Scientist: The target is ChrR-like cupin domain-containing protein.
Target sequence: MSEAKTPVLEMLAAMQSGGVVSRDDAREAVLLQEADLPWVSLPDGSFLQVLHIDLNQNLWVIRSRFKPGFCVDTHYHTGPVFAFTKSGEWFYKEYPDKINKAGSYLFEPAHSVHTLTVADDATEEADVWFAIFGSNVNIDDDGNVTSVLDAKTVMNLYRALCEAEGKNCDNMIVVGE
Starting binder, a minibinder: GFRFGADMSEDDQREVRLLVAAARALAESGQITDDEADEFIDTLRNADTTSDPGYKKVFAAITRLMQIV

Co-folded model of the target and the binder:
Amino acid sequence: MSEAKTPVLEMLAAMQSGGVVSRDDAREAVLLQEADLPWVSLPDGSFLQVLHIDLNQNLWVIRSRFKPGFCVDTHYHTGPVFAFTKSGEWFYKEYPDKINKAGSYLFEPAHSVHTLTVADDATEEADVWFAIFGSNVNIDDDGNVTSVLDAKTVMNLYRALCEAEGKNCDNMIVVGE
Amino acid sequence: GFRFGADMSEDDQREVRLLVAAARALAESGQITDDEADEFIDTLRNADTTSDPGYKKVFAAITRLMQIV
């Protein structure tokens, strides 16, 4: 037998020579600095940057700031949520002893229900990155679905809010559009 | 342009512009119909103050549709 290296080199050459598997426009790493995207105010009093949308994965990567006393209505996530806390403190009402703070990593499994909360007596905003797969489903008091937020809707909302304030969000990473 | 009610502050006017933009984006994304967005926008444009009952109803509706996290 030729050495194991030979089969790997033949495979790589076939992949490159065929053109069927590889693309000339392979994407490079993309870096965003905080100042590369605007902050927008949401009606609930929070602030939002949308960093990265992948429409093929229903992925939305955002950064949010929440003032002391902020509390979201309870809602359902269809996919997992990954949270990375830059500063401040926050928790889910469902787990009040699990306090996120600077450096915290939180994984929330798919099909979770949670109520994001910042204490009334907090001394600073909570500043958090979220990577969210899937959709947020908002439910009224009667148990009816009132809205479904997905990557496309969040992308369109951010663009519209930026436009309304004359802010440029062209640096937002968008895949699958 | 957009016209505002006589008693609206600059902060209230900014809120209206953002809610109008949100309503349009929600319709473009299929979260509400075009007719629903038009109704929301008409209510926002015709309100004299943010205390108007119609304004409050639309504000609450849009806010619930936009809860991101």
Everything we say here about binding, structures and outcomes alike, is computed; none of it has been measured.

Scientist: The first mutation is A25Y, in the binder's first helix. If you can, please tell me: with this variant, does the binder become less sticky toward the target?

Colleague: In the starting design, the small A25 rests against the target's N156 and L157. Yes, the mutant is predicted to be much less sticky, so the starting design remains the current lead. The new tyrosine has no reliably modelled position, so its contacts can't be read. My inference is that a bulky aromatic ring doesn't fit where alanine did.

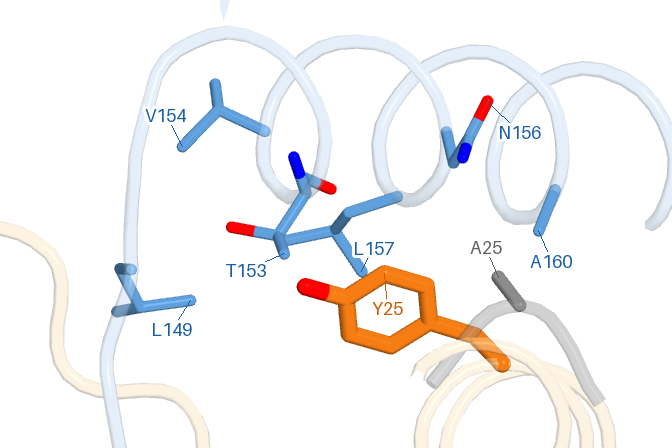
Close-up of A25Y, with the old side chain in gray, the new one in orange and target residues including T153, N156 and L157 in blue. Throughout, dashed lines are the polar contacts of just the one model drawn; the description keeps to bonds found in a majority of the models.

Scientist: What about a slimmer side chain at the same place? What's A25M likely to do to binding?

Colleague: The starting point is the same: A25 against the target's N156 and L157. The mutation is likely to diminish binding, and by a large margin in the predictions, so the lead doesn't change. M25 does reach both of those residues and T153 too. But nearby, L26 loses its contact with L157, and S29 loses both its contact with T153 and its hydrogen bond to N156. The larger side chain probably disturbs its neighbors.

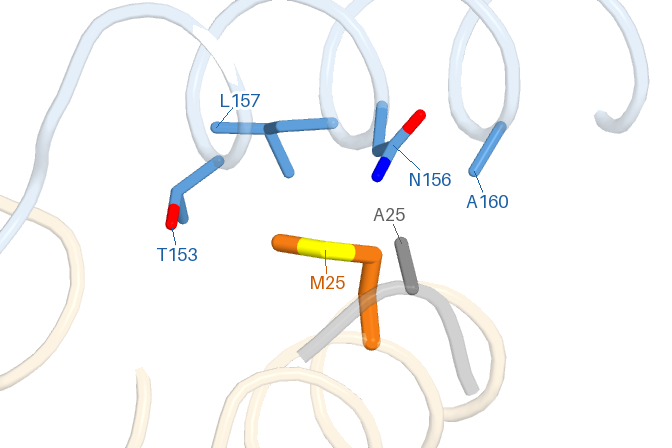
Close-up of A25M with target residues T153, N156, L157 and A160.

Scientist: Next is L18V, also in helix 1. Categorise it: affinity-enhancing, affinity-reducing, or affinity-neutral.

Colleague: L18 lies against the target's L161 and the side of E165. The predicted category is affinity-reducing, and the starting design stays in front. V18 touches the same two residues, so the contact list shows no loss. Valine is smaller than leucine, though, and may simply fill the space less well.

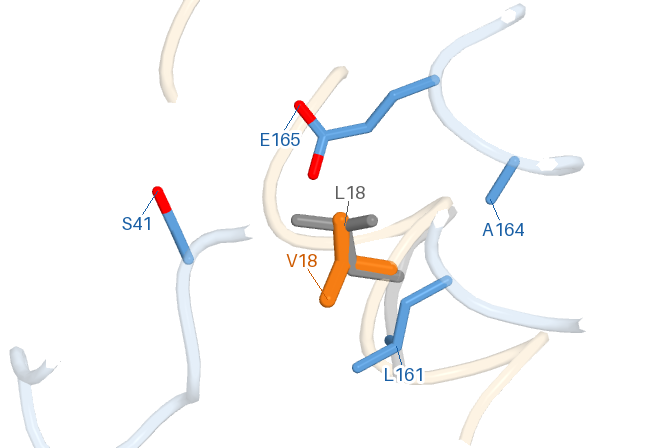
Close-up of L18V with target residues S41, L161, A164 and E165.

Scientist: For my report I need a short answer, if you would be so kind: what is the expected effect of S29A on binding?

Colleague: S29 sits near the end of helix 1, touching the target's T153 and hydrogen-bonding to N156. The mutation is expected to diminish binding, and it isn't kept. A29 still touches T153, but the hydrogen bond is gone, since alanine has no polar group to make one. Two neighboring contacts go as well: A25 with N156, and Q31 with T153. The lost hydrogen bond is a likely part of the cause.

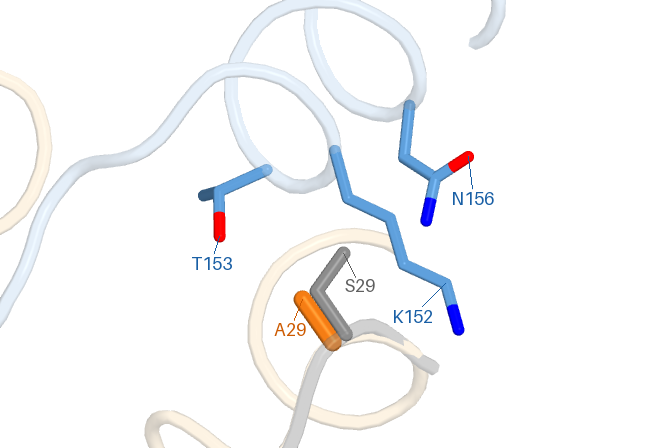
Close-up of S29A with target residues K152, T153 and N156.

Scientist: What consequence does L26Y have for the binding of the binder to the target?

Colleague: L26, in helix 1, makes a greasy contact with the target's L157. Binding becomes much weaker in the predictions, so we stay with the starting design. Y26 keeps L157 and adds T153, while Q67, far along the chain, swaps its hydrogen bond to D73's side chain for one to D73's backbone. Those contacts don't explain so large a drop. Tyrosine's extra bulk is a possible cause, no more.

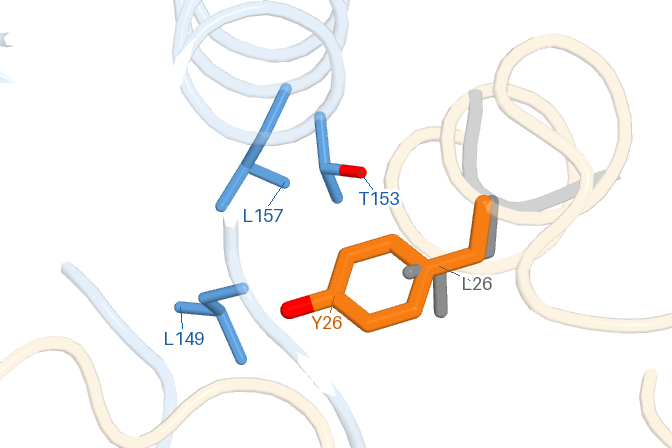
Close-up of L26Y with target residues L149, T153 and L157.

Scientist: Then R17Y, in the same helix. Does this mutant become less sticky toward the target?

Colleague: R17 is at the margin, only just within reach of the target's A164. Yes, it is predicted to be less sticky, and the lead is unchanged. Y17 is equally marginal. Elsewhere, L65 gains a backbone hydrogen bond to S147, and Q67 trades its bond to D73's side chain for bonds to D73's backbone and to H75. None of that accounts for a weaker prediction, so the reason stays open.

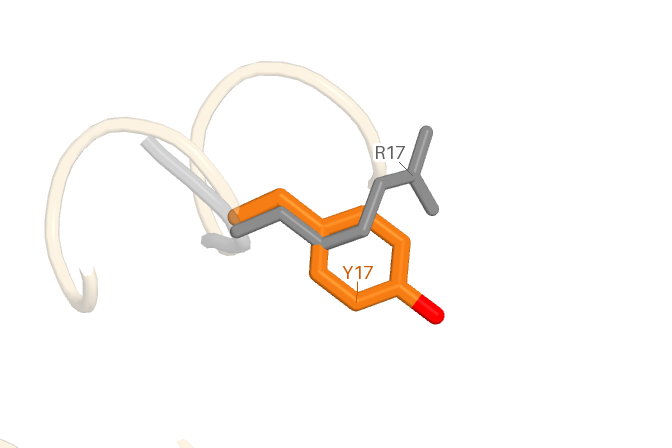
Close-up of R17Y, where no target residue is close enough to be drawn.

Scientist: Q67 keeps coming up. What's Q67R likely to do to binding?

Colleague: Q67 is in the loop after helix 3, lying against the target's V72 and D73, with a hydrogen bond to D73. The mutation is likely to enhance binding, according to the predictions, so this mutant becomes the current lead. R67 keeps both neighbors, forms a salt bridge with D73 and gains a backbone hydrogen bond to N138. Nearby, R64 now pairs with D141, and L65 reaches T146 and S147; A25 loses its touch on N156. A positive charge facing the acidic D73 is the likeliest reason.

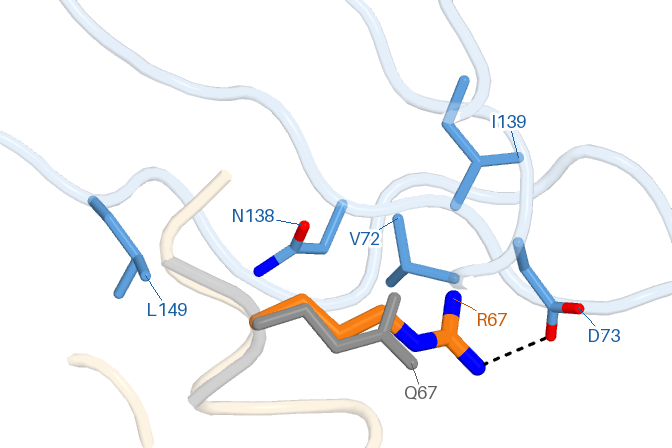
Close-up of Q67R with target residues V72, D73, N138, I139 and L149.

Scientist: So R67 is carried forward. Back to helix 1 with A21I: affinity-enhancing, affinity-reducing, or affinity-neutral?

Colleague: A21 sits against another small residue, the target's A160. The mutation is predicted to be strongly affinity-reducing, so the Q67R design stays in the lead. I21 can't be placed with confidence, which leaves no contacts to interpret. Isoleucine is much larger than alanine, and crowding is a reasonable guess.

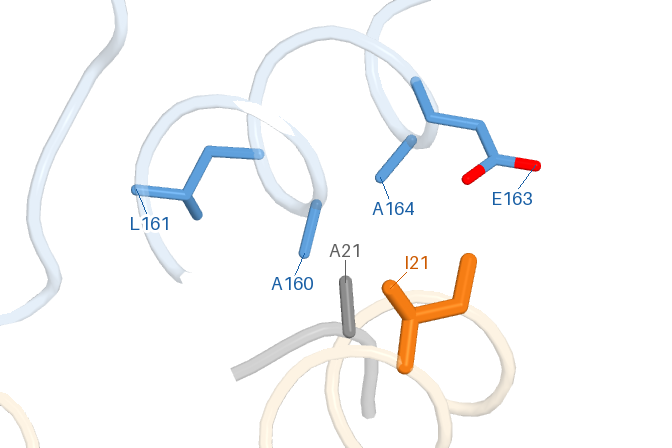
Close-up of A21I with target residues A160, L161, E163 and A164.

Scientist: Now the loop after helix 1. What is the expected effect of Q31G on binding?

Colleague: Q31's side chain hydrogen-bonds to the target's T153 and to the backbone of V148, and also lies against T153. The mutation is expected to diminish binding, and it is dropped. G31 holds no steady contact with the target. A25 regains N156, but R64 loses its salt bridge with D141, and L65 loses T146 and S147. Glycine has no side chain to replace what glutamine was doing, which probably explains at least some of the loss.

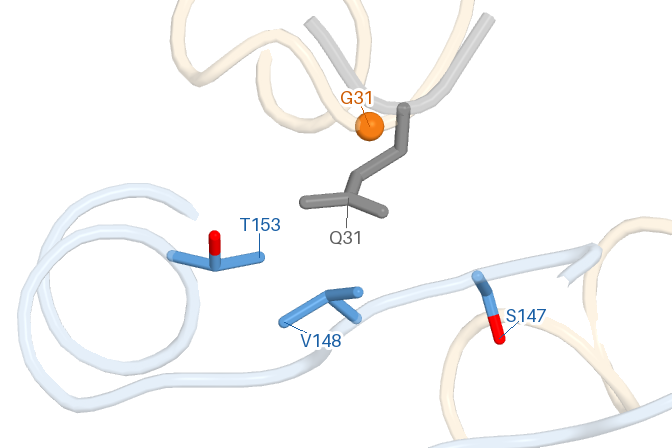
Close-up of Q31G with target residues S147, V148 and T153.

Scientist: What consequence does L65V have for binding?

Colleague: L65, in helix 3, makes backbone hydrogen bonds to the target's N138 and S147, and its side chain touches T146. Binding becomes weaker, the predictions say, so L65 stays. V65 keeps both backbone bonds, as a side-chain swap often allows, but now touches S147 instead of T146. The shorter side chain may be what gives up T146.

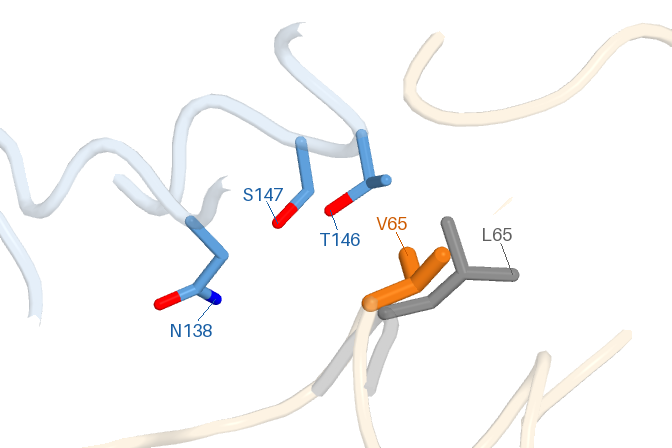
Close-up of L65V with target residues N138, T146 and S147.

Scientist: Position 18 again, with an aromatic residue this time: L18Y. Is the binder less sticky toward the target?

Colleague: In the current lead, L18 still covers the target's L161 and E165. Yes, less sticky, by prediction, and the lead holds. Y18 touches P43 and L161 and hydrogen-bonds to the backbone of S41. A25 picks up N156, and I68 picks up L149. Against that, R14 loses its hydrogen bond to S41 and its salt bridge with E165. Losing that charge pairing probably outweighs the gains.

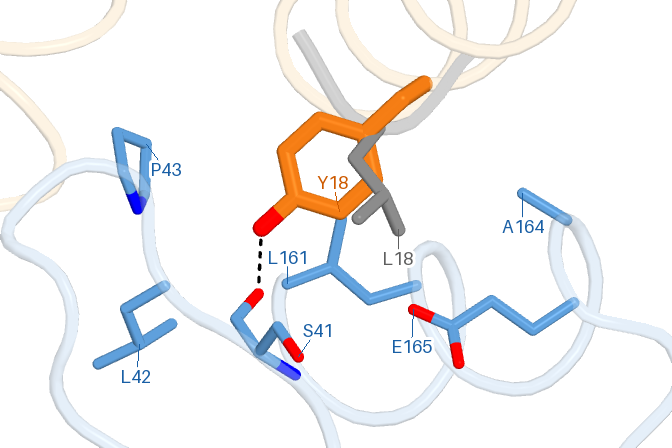
Close-up of L18Y with target residues S41, L42, P43, L161, A164 and E165.

Scientist: And at position 31, a large side chain instead of none. What's Q31W likely to do?

Colleague: Q31 has the role it had before, bonded to T153 and to V148's backbone. The mutation is likely to diminish binding, with a large predicted drop, so Q31 remains. On paper W31 keeps both hydrogen bonds and the T153 contact, and adds V148. The contacts therefore don't explain the result. Tryptophan's size could be a strain in this spot, but that's only a guess.

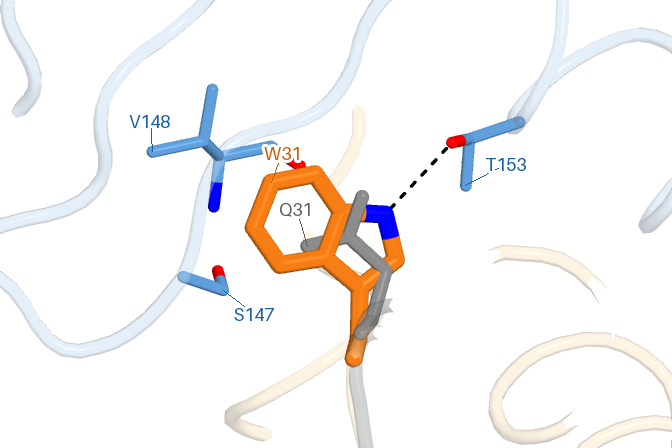
Close-up of Q31W with target residues S147, V148 and T153.

Scientist: How would you categorise E28P, near the end of helix 1?

Colleague: E28 comes only marginally close to the target's N156. The predicted category is affinity-reducing, again by a wide margin, and the lead doesn't move. P28 makes no steady contact. A25 gains N156, while R64 loses its salt bridge with D141 and L65 loses T146. Proline tends to disrupt helices, so the damage more likely comes through the binder's own shape than through E28's slight contact.

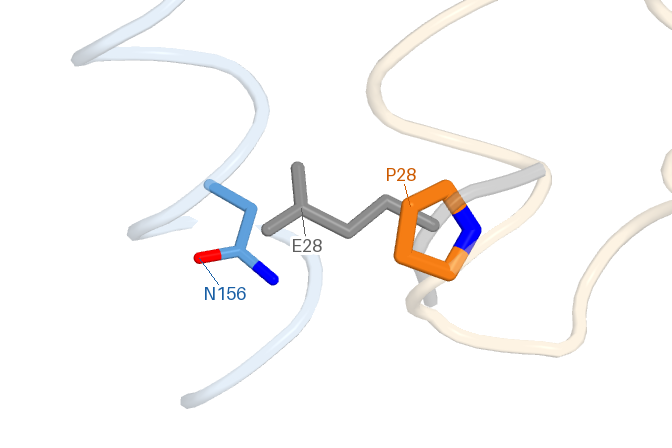
Close-up of E28P with target residue N156.

Scientist: In helix 3, what is the expected effect of T63M?

Colleague: T63 touches the target's P43 and D44. The mutation is expected to diminish binding, so threonine is retained. M63 touches the same two residues, and A25 even gains N156, so the contacts don't show why. One possibility is that a longer, greasier side chain suits the spot beside the charged D44 less well.

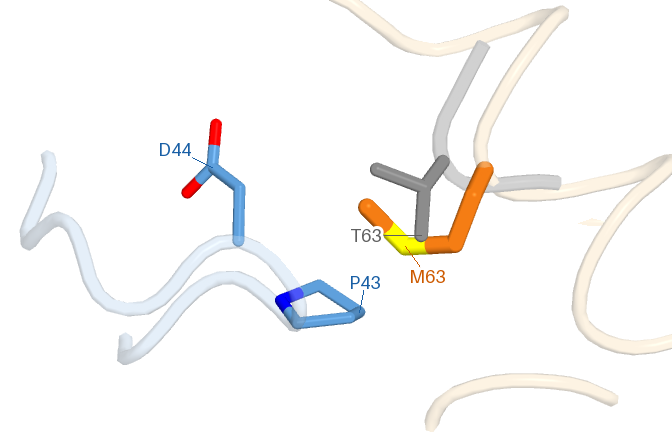
Close-up of T63M with target residues P43 and D44.

Scientist: Position 18 once more, now with a polar residue. What consequence does L18Q have?

Colleague: L18 is the greasy residue over the target's L161, also touching E165. Binding becomes weaker in the predictions, and leucine stays. Q18 keeps L161 and hydrogen-bonds to S41 and E165, and A25 gains N156, but R64 loses its salt bridge with D141. Glutamine is close to leucine in size, so its polarity beside L161 is a plausible culprit.

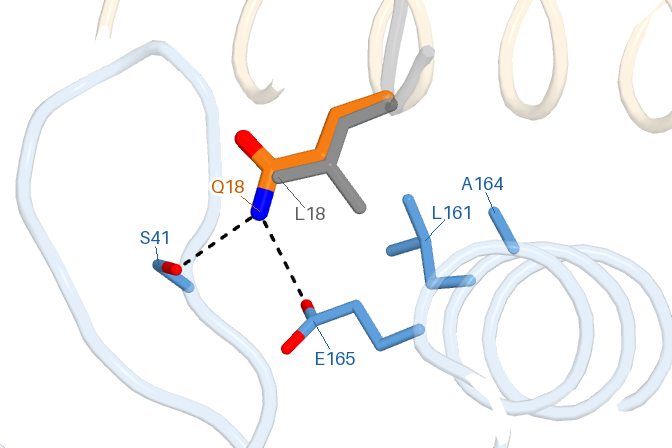
Close-up of L18Q with target residues S41, L161, A164 and E165.

Scientist: Next to R67 is I68. With I68M, does the binder become less sticky?

Colleague: I68, in the loop after helix 3, touches the target's W60 and makes a backbone hydrogen bond to N136. No, it is predicted to become stickier, so this mutant is the new current lead, carrying both R67 and M68. M68 gives up its backbone bond to N136 but reaches L48, W60, V154 and L157. Its long, flexible, greasy side chain probably suits that mostly nonpolar group.

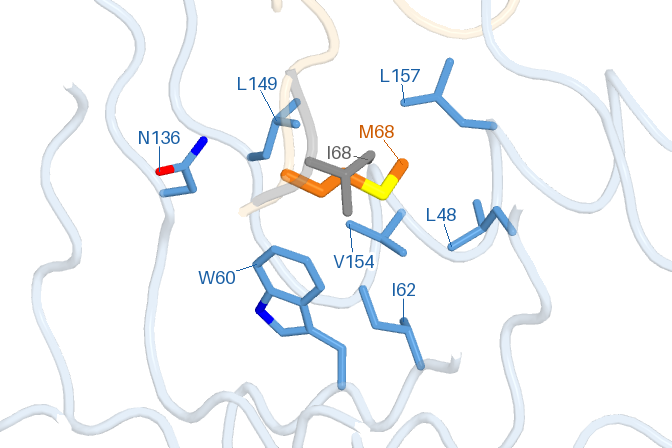
Close-up of I68M with target residues including L48, W60, V154 and L157.

Scientist: On that background, what's R14N likely to do to binding?

Colleague: R14, in helix 1, hydrogen-bonds to the target's S41 and forms a salt bridge with E165, though it also sits near the like-charged K167. The mutation is likely to diminish binding, so the predictions keep R14. N14 has no steady contact with the target. Asparagine is shorter and uncharged, so it can't replace the salt bridge.

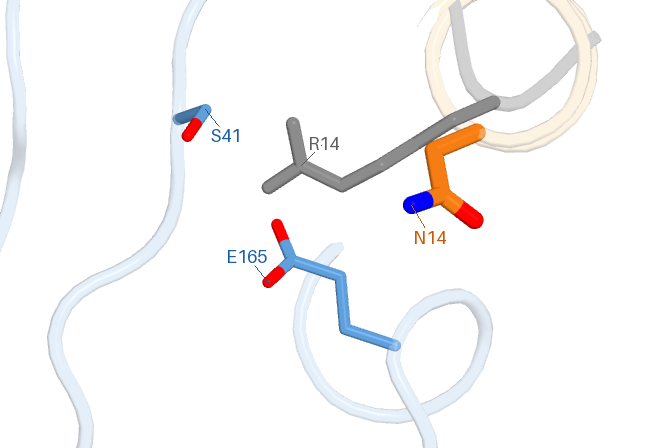
Close-up of R14N with target residues S41 and E165.

Scientist: Where does that leave us?

Colleague: The best design overall is the starting sequence with Q67R and I68M, predicted to bind far better than the start. Whether it really binds is unknown.
Final binder: GFRFGADMSEDDQREVRLLVAAARALAESGQITDDEADEFIDTLRNADTTSDPGYKKVFAAITRLMRMV

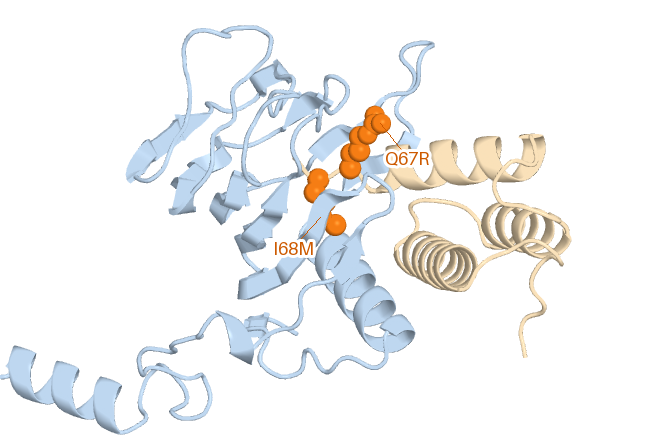
The whole final complex, with the target in pale blue, the binder in pale orange and the changed side chains as orange spheres.

Scientist: So what does this target want from a binder?

Colleague: The predictions favor a helix that lies close, with small residues where it is tightest. At 21 and 25, keep alanine; every larger side chain tried there is predicted to be much worse. At 18, favor leucine over L161: valine, tyrosine and glutamine all fall short. L26 is best left alone too, though only tyrosine was tested against it.

Scientist: And the polar positions?

Colleague: Keep R14 to pair with E165, S29 to bond with N156, and Q31 to bond with T153 and V148's backbone. At 31, both no side chain and a very large one score worse in the predictions. Avoid proline at 28, within the helix. R17, T63 and L65 also look better unchanged, but the reasons there are less clear.

Scientist: And the loop after helix 3?

Colleague: That's where the predicted gains are. Position 67 favors a positive charge facing D73, and 68 favors a long, flexible, greasy side chain among L48, W60, V154 and L157. Each was an improvement when added singly. One caution runs through all of this: extra contacts alone don't promise a better prediction, as A25M and Q31W show.